Designing a nanobody against a Sphingomonas nucleotidyltransferase family protein

A tryptophan in a loop is the most distinctive residue of this site, which also includes hydrophobic strand residues and several acidic side chains. The target is a nucleotidyltransferase family protein, or possibly one domain of it, from an unclassified Sphingomonas. Every structure and binding outcome here is computed, and nothing is measured.

Target: MRTAPGLTLSHRAALARVAHILGAARSPWWVIAGAAVALHGVPGTMVDDTDVLIDADDFGLVTAVPEVWSLDPGHSDHFRSARYAVAVLADIHVEFMAGLTVRQRGDWVPVVPRSREAVRLAGGTVFIPDRIDLAEMLTLFDRPKDVRRAAQLRGMAGG

Starting nanobody: QVQLVESGGGLVQPRGSLRLSCAASGFTLIGYTVSWYRQAPGKEREMVSTIVGSDGRTNYSDSVKGRFTISRDNAKNTVYLHMNSLKPEDTAVYYCNAKRFLDSPWGQGTQVTVSS

Predicted structure:
């Protein structure tokens, strides 16, 4: 069973709630971005939220939760998703997204993890992209924080 | 040019009140989830209150429930934190954060000091 040092008790409780909400999911889902970096054990990762990528067909599991607000679609200058919902779980802002794309050189590129690691926590199991897949995803996101985090993930293997 | 600016902090006596403002420029807060966080010296930053999206659902940490109220004025592109019944334990730098879909700008913070 993996311990995720650097995550607060509130964050671990939020991840347990996510695992419970998505317990009946029929398709793969992932915690991504900063929380996934912390779950890989990157030291000093400051994480204020949790980003969760799910299949659109499972989105009903999320919208059925009273704490959840559907805000479809997700849209910014850099990211889009077909489905988007938010909740505050255990004092942690959680984003649920389906059909996520990111802007690359004028095109919208799907964000689809190519791997899946189970992370067993005291309150349940969550899933993350493997270390290299997550680093590649963050490189695709290409924000300053993503570039730093991708380098940290890649450096762990060279250790 | 995208900014969040907090204001309204200051020195206040116990049981006093303050209103903090979080004003956005260079983007509209409509559709953002806006949270107030606070950090006291030597402590971890903690969530205080959140107002979610355009529909205005609110959440509060247990430490502030019943004393603090978060609200949004879309015409002024501003989110407020109304703080009542202030305690010395509320002393902290208060930060505003706006989240929309993986984007998460932060303000610079405003100091609230409640004299003991």
């Amino acid at each position: 069973m993996r311990t995720a040092p650097g995550l607060t008790l509130s964050h671990r409780a939020a991840l347990a709630r996510v695992a419970h909400i998505l317990g009946a999911a029929r398709s793969p889902w992932w915690v991504i971005a900063g929380a996934a970096v912390a779950l890989h054990g990157v030291p000093g990762t400051m994480v204020d939220d949790t980003d969760v990528l799910i299949d659109a067909d499972d989105f009903g599991l999320v919208t059925a939760v009273p704490e959840v607000w559907s805000l479809d679609p997700g849209h910014s200058d850099h990211f889009r998703s077909a489905r988007y919902a938010v909740a505050v779980l255990a004092d942690i802002h959680v984003e649920f997204m389906a059909g996520l794309t990111v802007r690359q050189r004028g095109d919208w590129v799907p964000v689809v993890p190519r791997s899946r690691e189970a992370v067993r926590l005291a309150g349940g199991t969550v899933f993350i992209p493997d270390r290299i897949d997550l680093a590649e995803m963050l490189t695709l996101f290409d924000r300053p924080k993503d570039v730093r985090r991708a380098a940290q993930l890649r450096g762990m293997a060279g250790g | 040019q995208v900014q969040l600016v907090e204001s309204g902090g200051g020195l206040v006596q116990p049981r006093g009140s303050l209103r903090l403002s979080c004003a956005a420029s260079g983007f509209t807060l409509i559709g953002y989830t806006v949270s107030w966080y606070r950090q006291a010296p030597g402590k971890e930053r903690e969530m205080v209150s959140t107002i979610v999206g355009s529909d205005g659902r609110t959440n509060y940490s247990d430490s502030v429930k019943g004393r603090f109220t978060i609200s949004r004025d879309n015409a002024k592109n501003t989110v407020y934190l109304h703080m009542n019944s202030l305690k010395p334990e509320d002393t902290a730098v208060y930060y505003c954060n706006a989240k929309r879909f993986l984007d998460s700008p932060w303000g610079q913070g405003t100091q609230v000091t409640v004299s003991s």

Numbering is sequential along each chain, with no antibody scheme. Each step alters the binder and is compared with the running best, initially the starting nanobody.

We begin with p.Arg100Ala in CDR3, where arginine only grazes the target's Pro73, His75, Tyr84 and Glu95. The substitution leaves a much weaker predicted binder. Alanine brushes just Tyr84 and Glu95, and contacts with the target's His93 and Val88 vanish elsewhere, so arginine may help position the binder.

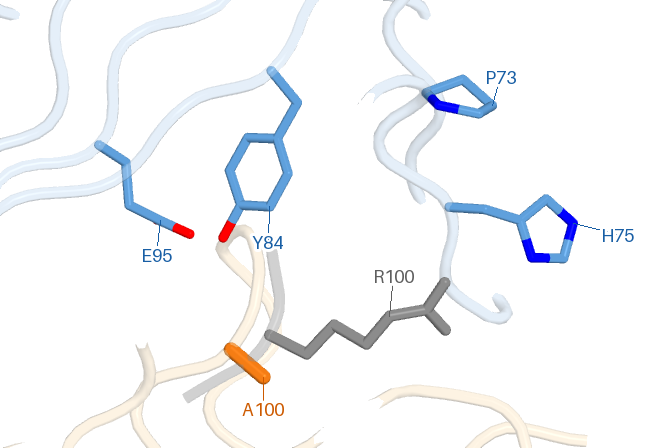
Position 100 in p.Arg100Ala, old side chain gray and new orange, with the target's Pro73, His75, Tyr84 and Glu95 in blue. These views use one predicted model apiece and draw its polar contacts as dashes; some don't hold up in repeat predictions, and the text doesn't count them.

Next comes p.Leu102Gly. This CDR3 leucine nestles against the target's Asp51, Phe79, Met97 and Leu100, while its backbone hydrogen-bonds to Glu95 and Arg143. The variant is predicted to bind worse than the running best. Glycine loses both the packing and the bonds, probably emptying a pocket and loosening the loop.

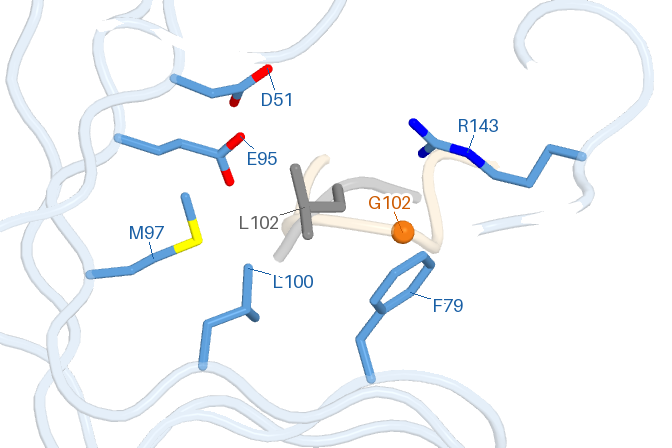
p.Leu102Gly with the target's Asp51, Phe79, Met97 and Leu100.

The pair p.Leu102Val and p.Asp103His replaces that leucine and an aspartate hydrogen-bonded to the target's Ser76. Predicted binding stays about level. Valine keeps the backbone bonds and meets the target's Asp51, Phe79 and Phe141, while histidine merely skims Arg143. A smaller hydrophobe may suffice, though neither change is isolated.

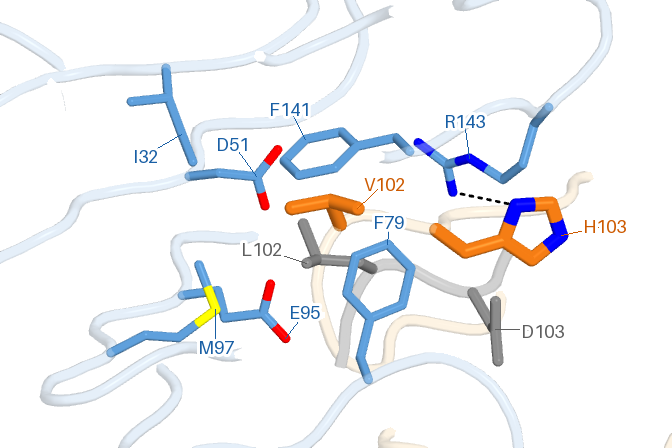
p.Leu102Val and p.Asp103His with the target's Asp51, Phe79, Phe141 and Arg143.

In p.Asp55Ile with p.Ser104Gly, the CDR2 aspartate hardly reaches the target's Trp69, and the CDR3 serine has no lasting partner. The pair leaves a stronger predicted binder and is carried forward. Isoleucine rests on Trp69, and glycine touches nothing steadily. New salt bridges join binder Lys99 to target Asp51 and Glu95, and binder Asp103 to target Arg143. Better hydrophobic cover or a more pliable CDR3 could be responsible.

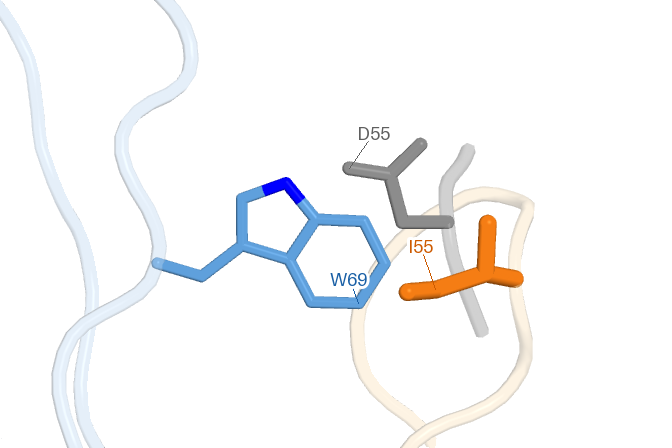
p.Asp55Ile with the target's Trp69.

Now p.Gly56Asp, at a CDR2 position without steady contacts, accompanies p.Leu102Glu at the pocket leucine. The variant is a far worse predicted binder than the running best. Aspartate finds no partner. Glutamate forms a salt bridge with the target's Arg143 but lies near Asp49 and Asp51 and abandons the hydrophobic contacts. Repulsion plausibly contributes, although the two substitutions cannot be separated.

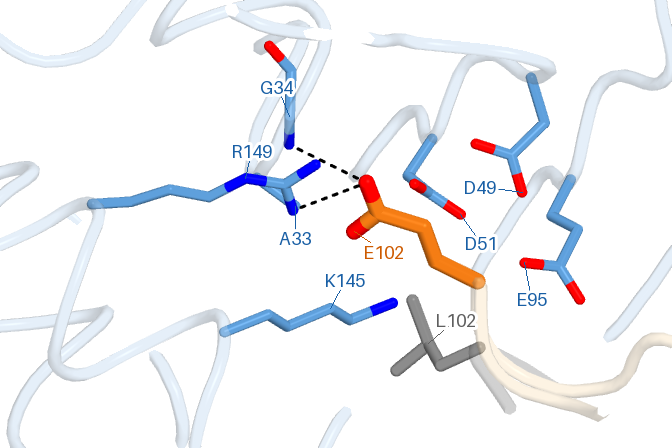
p.Leu102Glu with the target's Asp49, Asp51 and Glu95.

With p.Gly56Thr, the same unengaged glycine changes alone. Computed binding holds roughly steady. Threonine also stays clear of the target, which presumably explains the tolerance.

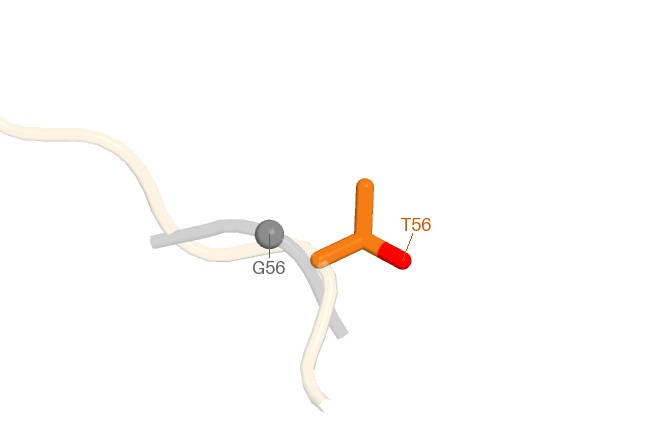
p.Gly56Thr, with no target residue near enough to draw.

The substitution p.Leu102Ala shortens the side chain lying against the target's Phe79, Met97 and Leu100. It leaves a weaker binder in the prediction. The backbone bonds survive but the packing goes, suggesting that the side chain itself contributes.

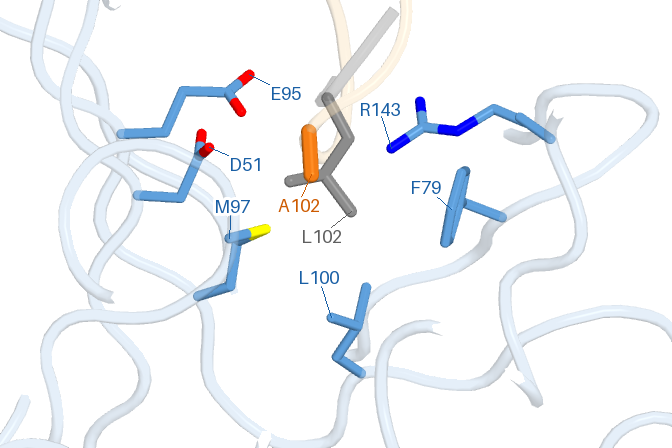
p.Leu102Ala with the target's Phe79, Glu95, Met97 and Leu100.

In p.Leu102Arg, a long cation replaces that same leucine. This variant is expected to bind worse than the running best. Arginine touches the target's Phe79, Met97 and Phe141 and pairs with Asp51, but binder Lys99 loses its own bridge to Asp51. The new charge also sits near target Arg143, so this pocket seems awkward for either sign.

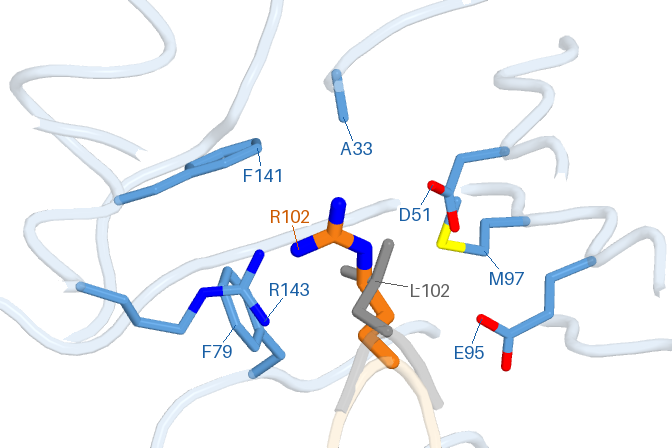
p.Leu102Arg with the target's Asp51, Phe79 and Arg143.

The step p.Gly56Leu returns to the glycine with no regular partner. Predicted binding stays put. Leucine makes no steady contact either, so extra bulk here apparently has nothing to work on.

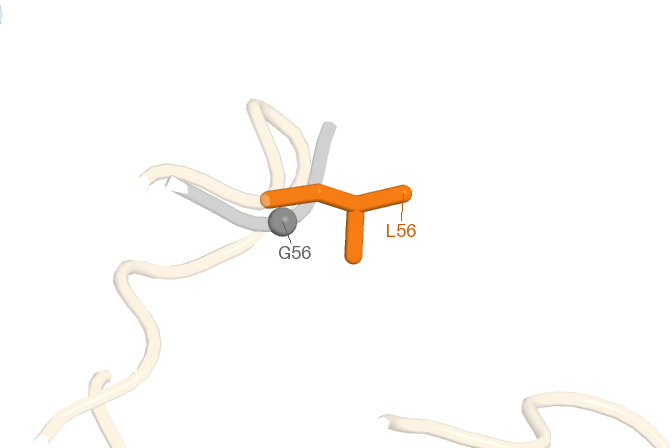
p.Gly56Leu, with no target residue within drawing range.

Together, p.Val52Thr and p.Leu102Pro replace a CDR2 valine resting on the target's Trp69 and the pocket leucine. They leave a much weaker predicted binder. Threonine contacts the target's Leu71 instead, and binder Ile55 also leaves Trp69. Proline touches the target's Phe79 and Arg143 but loses both backbone bonds, in keeping with its missing amide hydrogen. Either disruption may matter.

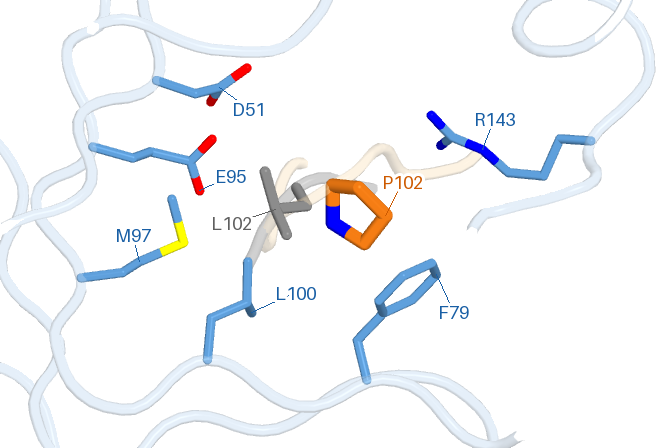
p.Leu102Pro with the target's Phe79, Glu95 and Arg143.

Consider p.Lys99Tyr in CDR3, where lysine forms salt bridges with the target's Asp49, Asp51 and Glu95 and leans on His93. The variant is modelled as a worse binder than the running best. Tyrosine hydrogen-bonds to the same acids, but a neutral hydroxyl probably cannot offset their clustered charge.

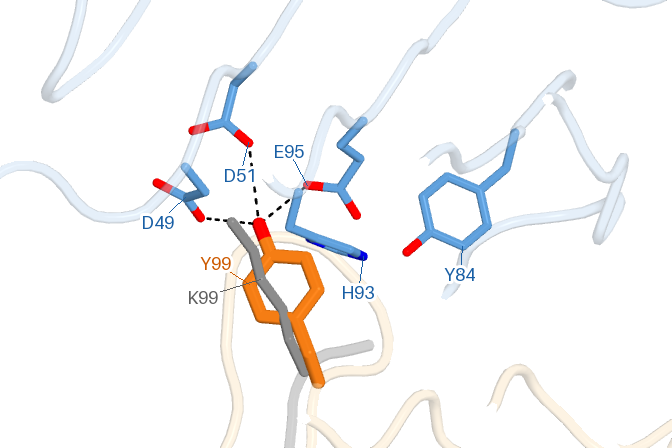
p.Lys99Tyr with the target's Asp49, Asp51, His93 and Glu95.

Next, p.Gly53His, at a CDR2 glycine lacking steady contacts, joins p.Leu102Ala in the pocket. Predicted binding is essentially unchanged. Alanine keeps the backbone bonds and touches the target's Asp51, while histidine has no stable partner. Since alanine alone lowers predicted binding, histidine appears to compensate, but the contacts do not show how.

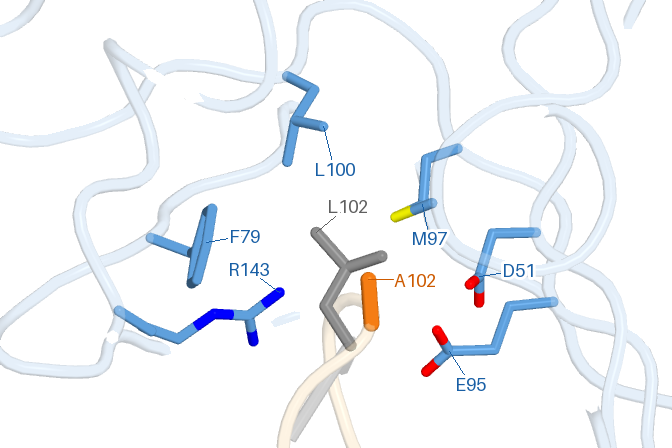
p.Leu102Ala with the target's Asp51, Phe79, Glu95 and Arg143.

In CDR1, p.Thr33Arg replaces a threonine lying against the target's His93. This leaves a far weaker computed binder. Arginine keeps that contact and bridges to the target's Asp48 and Asp49, yet contacts with Asp91, Val88 and Trp69 are lost elsewhere. Its length may pry the surfaces apart.

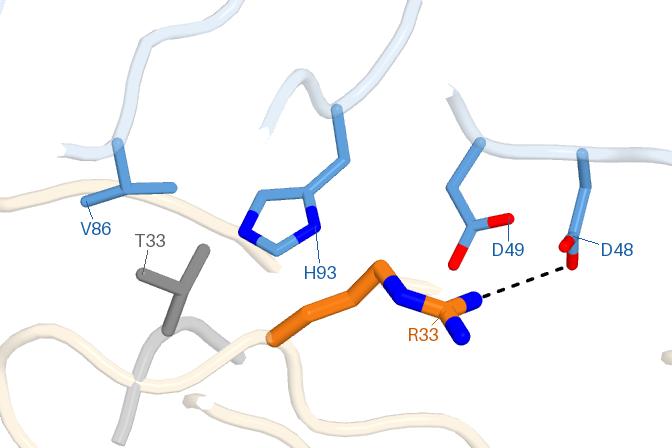
p.Thr33Arg with the target's Asp48, Asp49 and His93.

The substitutions p.Arg57Trp and p.Phe101Asn remove a CDR2 arginine beside the target's Trp69 and a CDR3 ring surrounded by Gly74, His75, Phe79, Ser81, Tyr84 and their neighbors. The variant is predicted to bind worse than the running best. The binder shifts, with the new tryptophan meeting the target's Val88 and Asp91. Asparagine hydrogen-bonds to Ser81 and touches Tyr84 but fills little of the ring's space, a plausible cost, though not isolated.

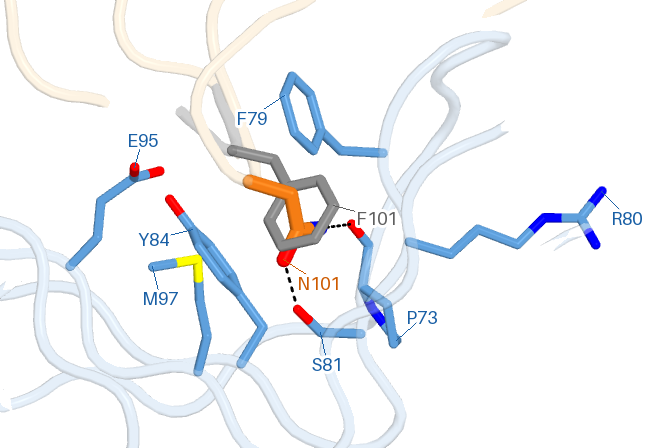
p.Phe101Asn with the target's Phe79, Ser81 and Tyr84.

With p.Val52Gly, the valine on the target's Trp69 changes alone. Predicted binding goes down. Glycine scarcely reaches the ring, and binder Ile55 loses it too, suggesting that valine supports a shared hydrophobic patch.

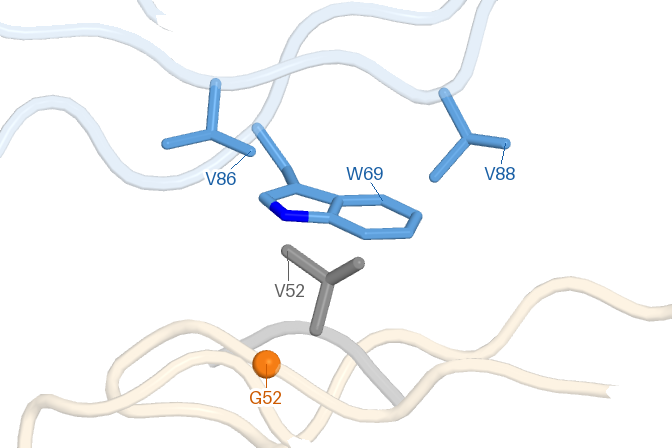
p.Val52Gly with the target's Trp69, Val86 and Val88.

In CDR1, p.Gly31Ile replaces a glycine with no persistent target contact. It leaves a stronger predicted binder and is kept. Isoleucine has no steady partner either, so the effect is presumably indirect. Binder Met47 gains target Ile92, Val52 gains target Leu71, and Arg100 bonds to the backbone of target Pro73, while binder Phe101 gives up some packing.

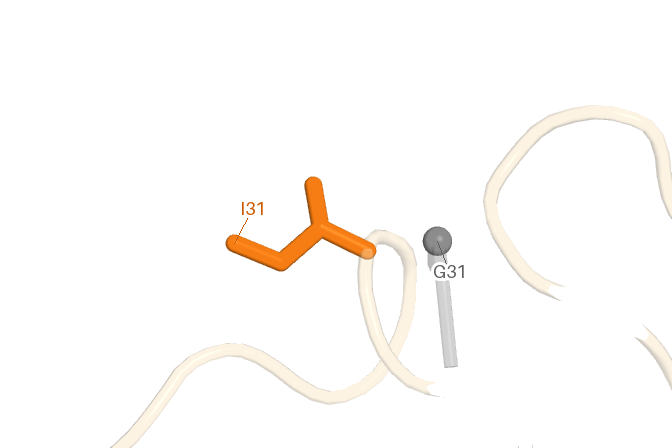
p.Gly31Ile, with no target residue close enough to show.

In CDR2, p.Asn59Val replaces an asparagine that sits against the target's Val88. The variant is a better predicted binder and becomes the running best. Valine touches both Val88 and Trp69, and probably suits these nonpolar surfaces better than an amide does.

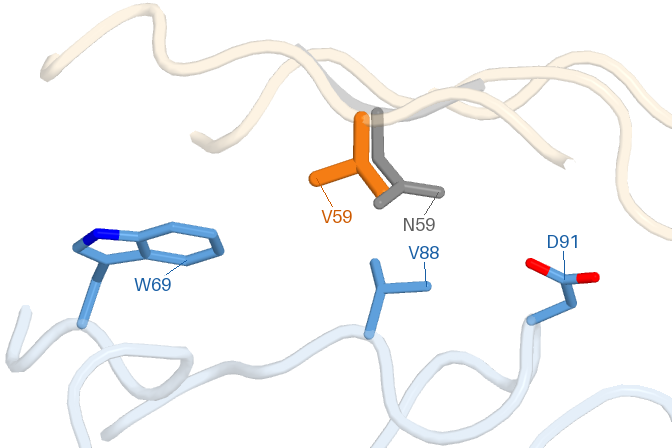
p.Asn59Val with the target's Trp69, Val88 and Asp91.

The substitution p.Val59Ile enlarges that valine, which spans the target's Trp69 and Val88. Computed binding stays about the same, so valine remains. Isoleucine keeps only the Val88 contact, suggesting that hydrophobic character matters more than exact fit.

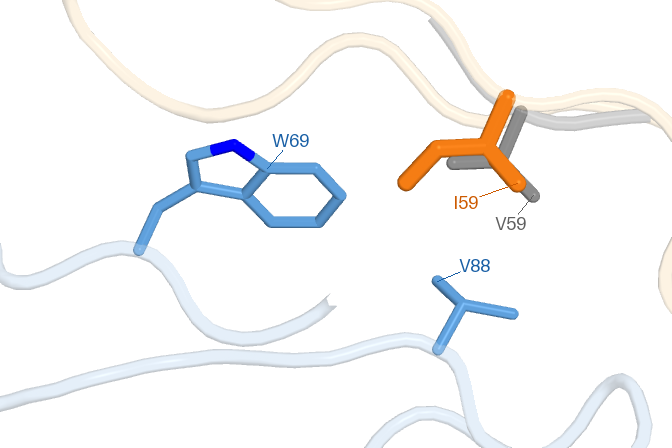
p.Val59Ile with the target's Trp69 and Val88.

The overall best carries p.Gly31Ile, p.Asp55Ile, p.Asn59Val and p.Ser104Gly. It is predicted to bind far better than the starting nanobody, and its interface is modelled with confidence.

Final nanobody: QVQLVESGGGLVQPRGSLRLSCAASGFTLIIYTVSWYRQAPGKEREMVSTIVGSIGRTVYSDSVKGRFTISRDNAKNTVYLHMNSLKPEDTAVYYCNAKRFLDGPWGQGTQVTVSS

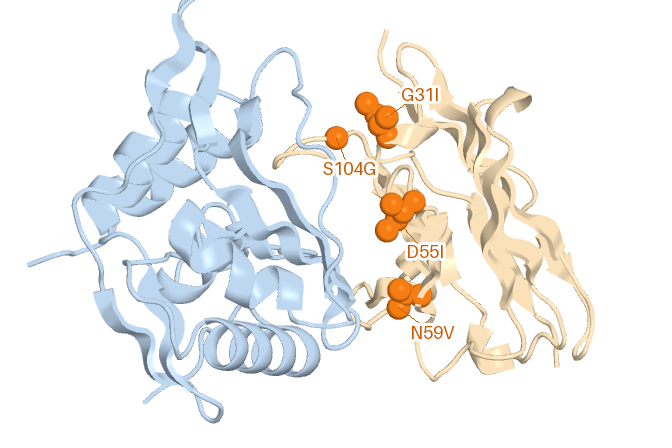
The final complex, target pale blue and binder pale orange, with side chains that differ from the start as orange spheres.

On the target's Trp69, Leu71 and Val88, the predictions favor a branched hydrophobic patch, supplied by binder Val52, Ile55 and Val59. In CDR3 they favor Lys99 against the target's Asp49, Asp51 and Glu95, arginine at 100, and probably an aromatic ring at 101. Binder position 102 does best with an aliphatic side chain such as leucine against target Phe79 and Met97, its backbone bonded to Glu95 and Arg143. Isoleucine at binder position 31 helps indirectly, while 56 accepts threonine or leucine without gain.

The predictions argue against charge, glycine and probably proline at binder position 102, against losing the side chain at 52 or the charge at 99, and against a long arginine at 33. A new salt bridge is not favored here when it comes at the expense of existing contacts.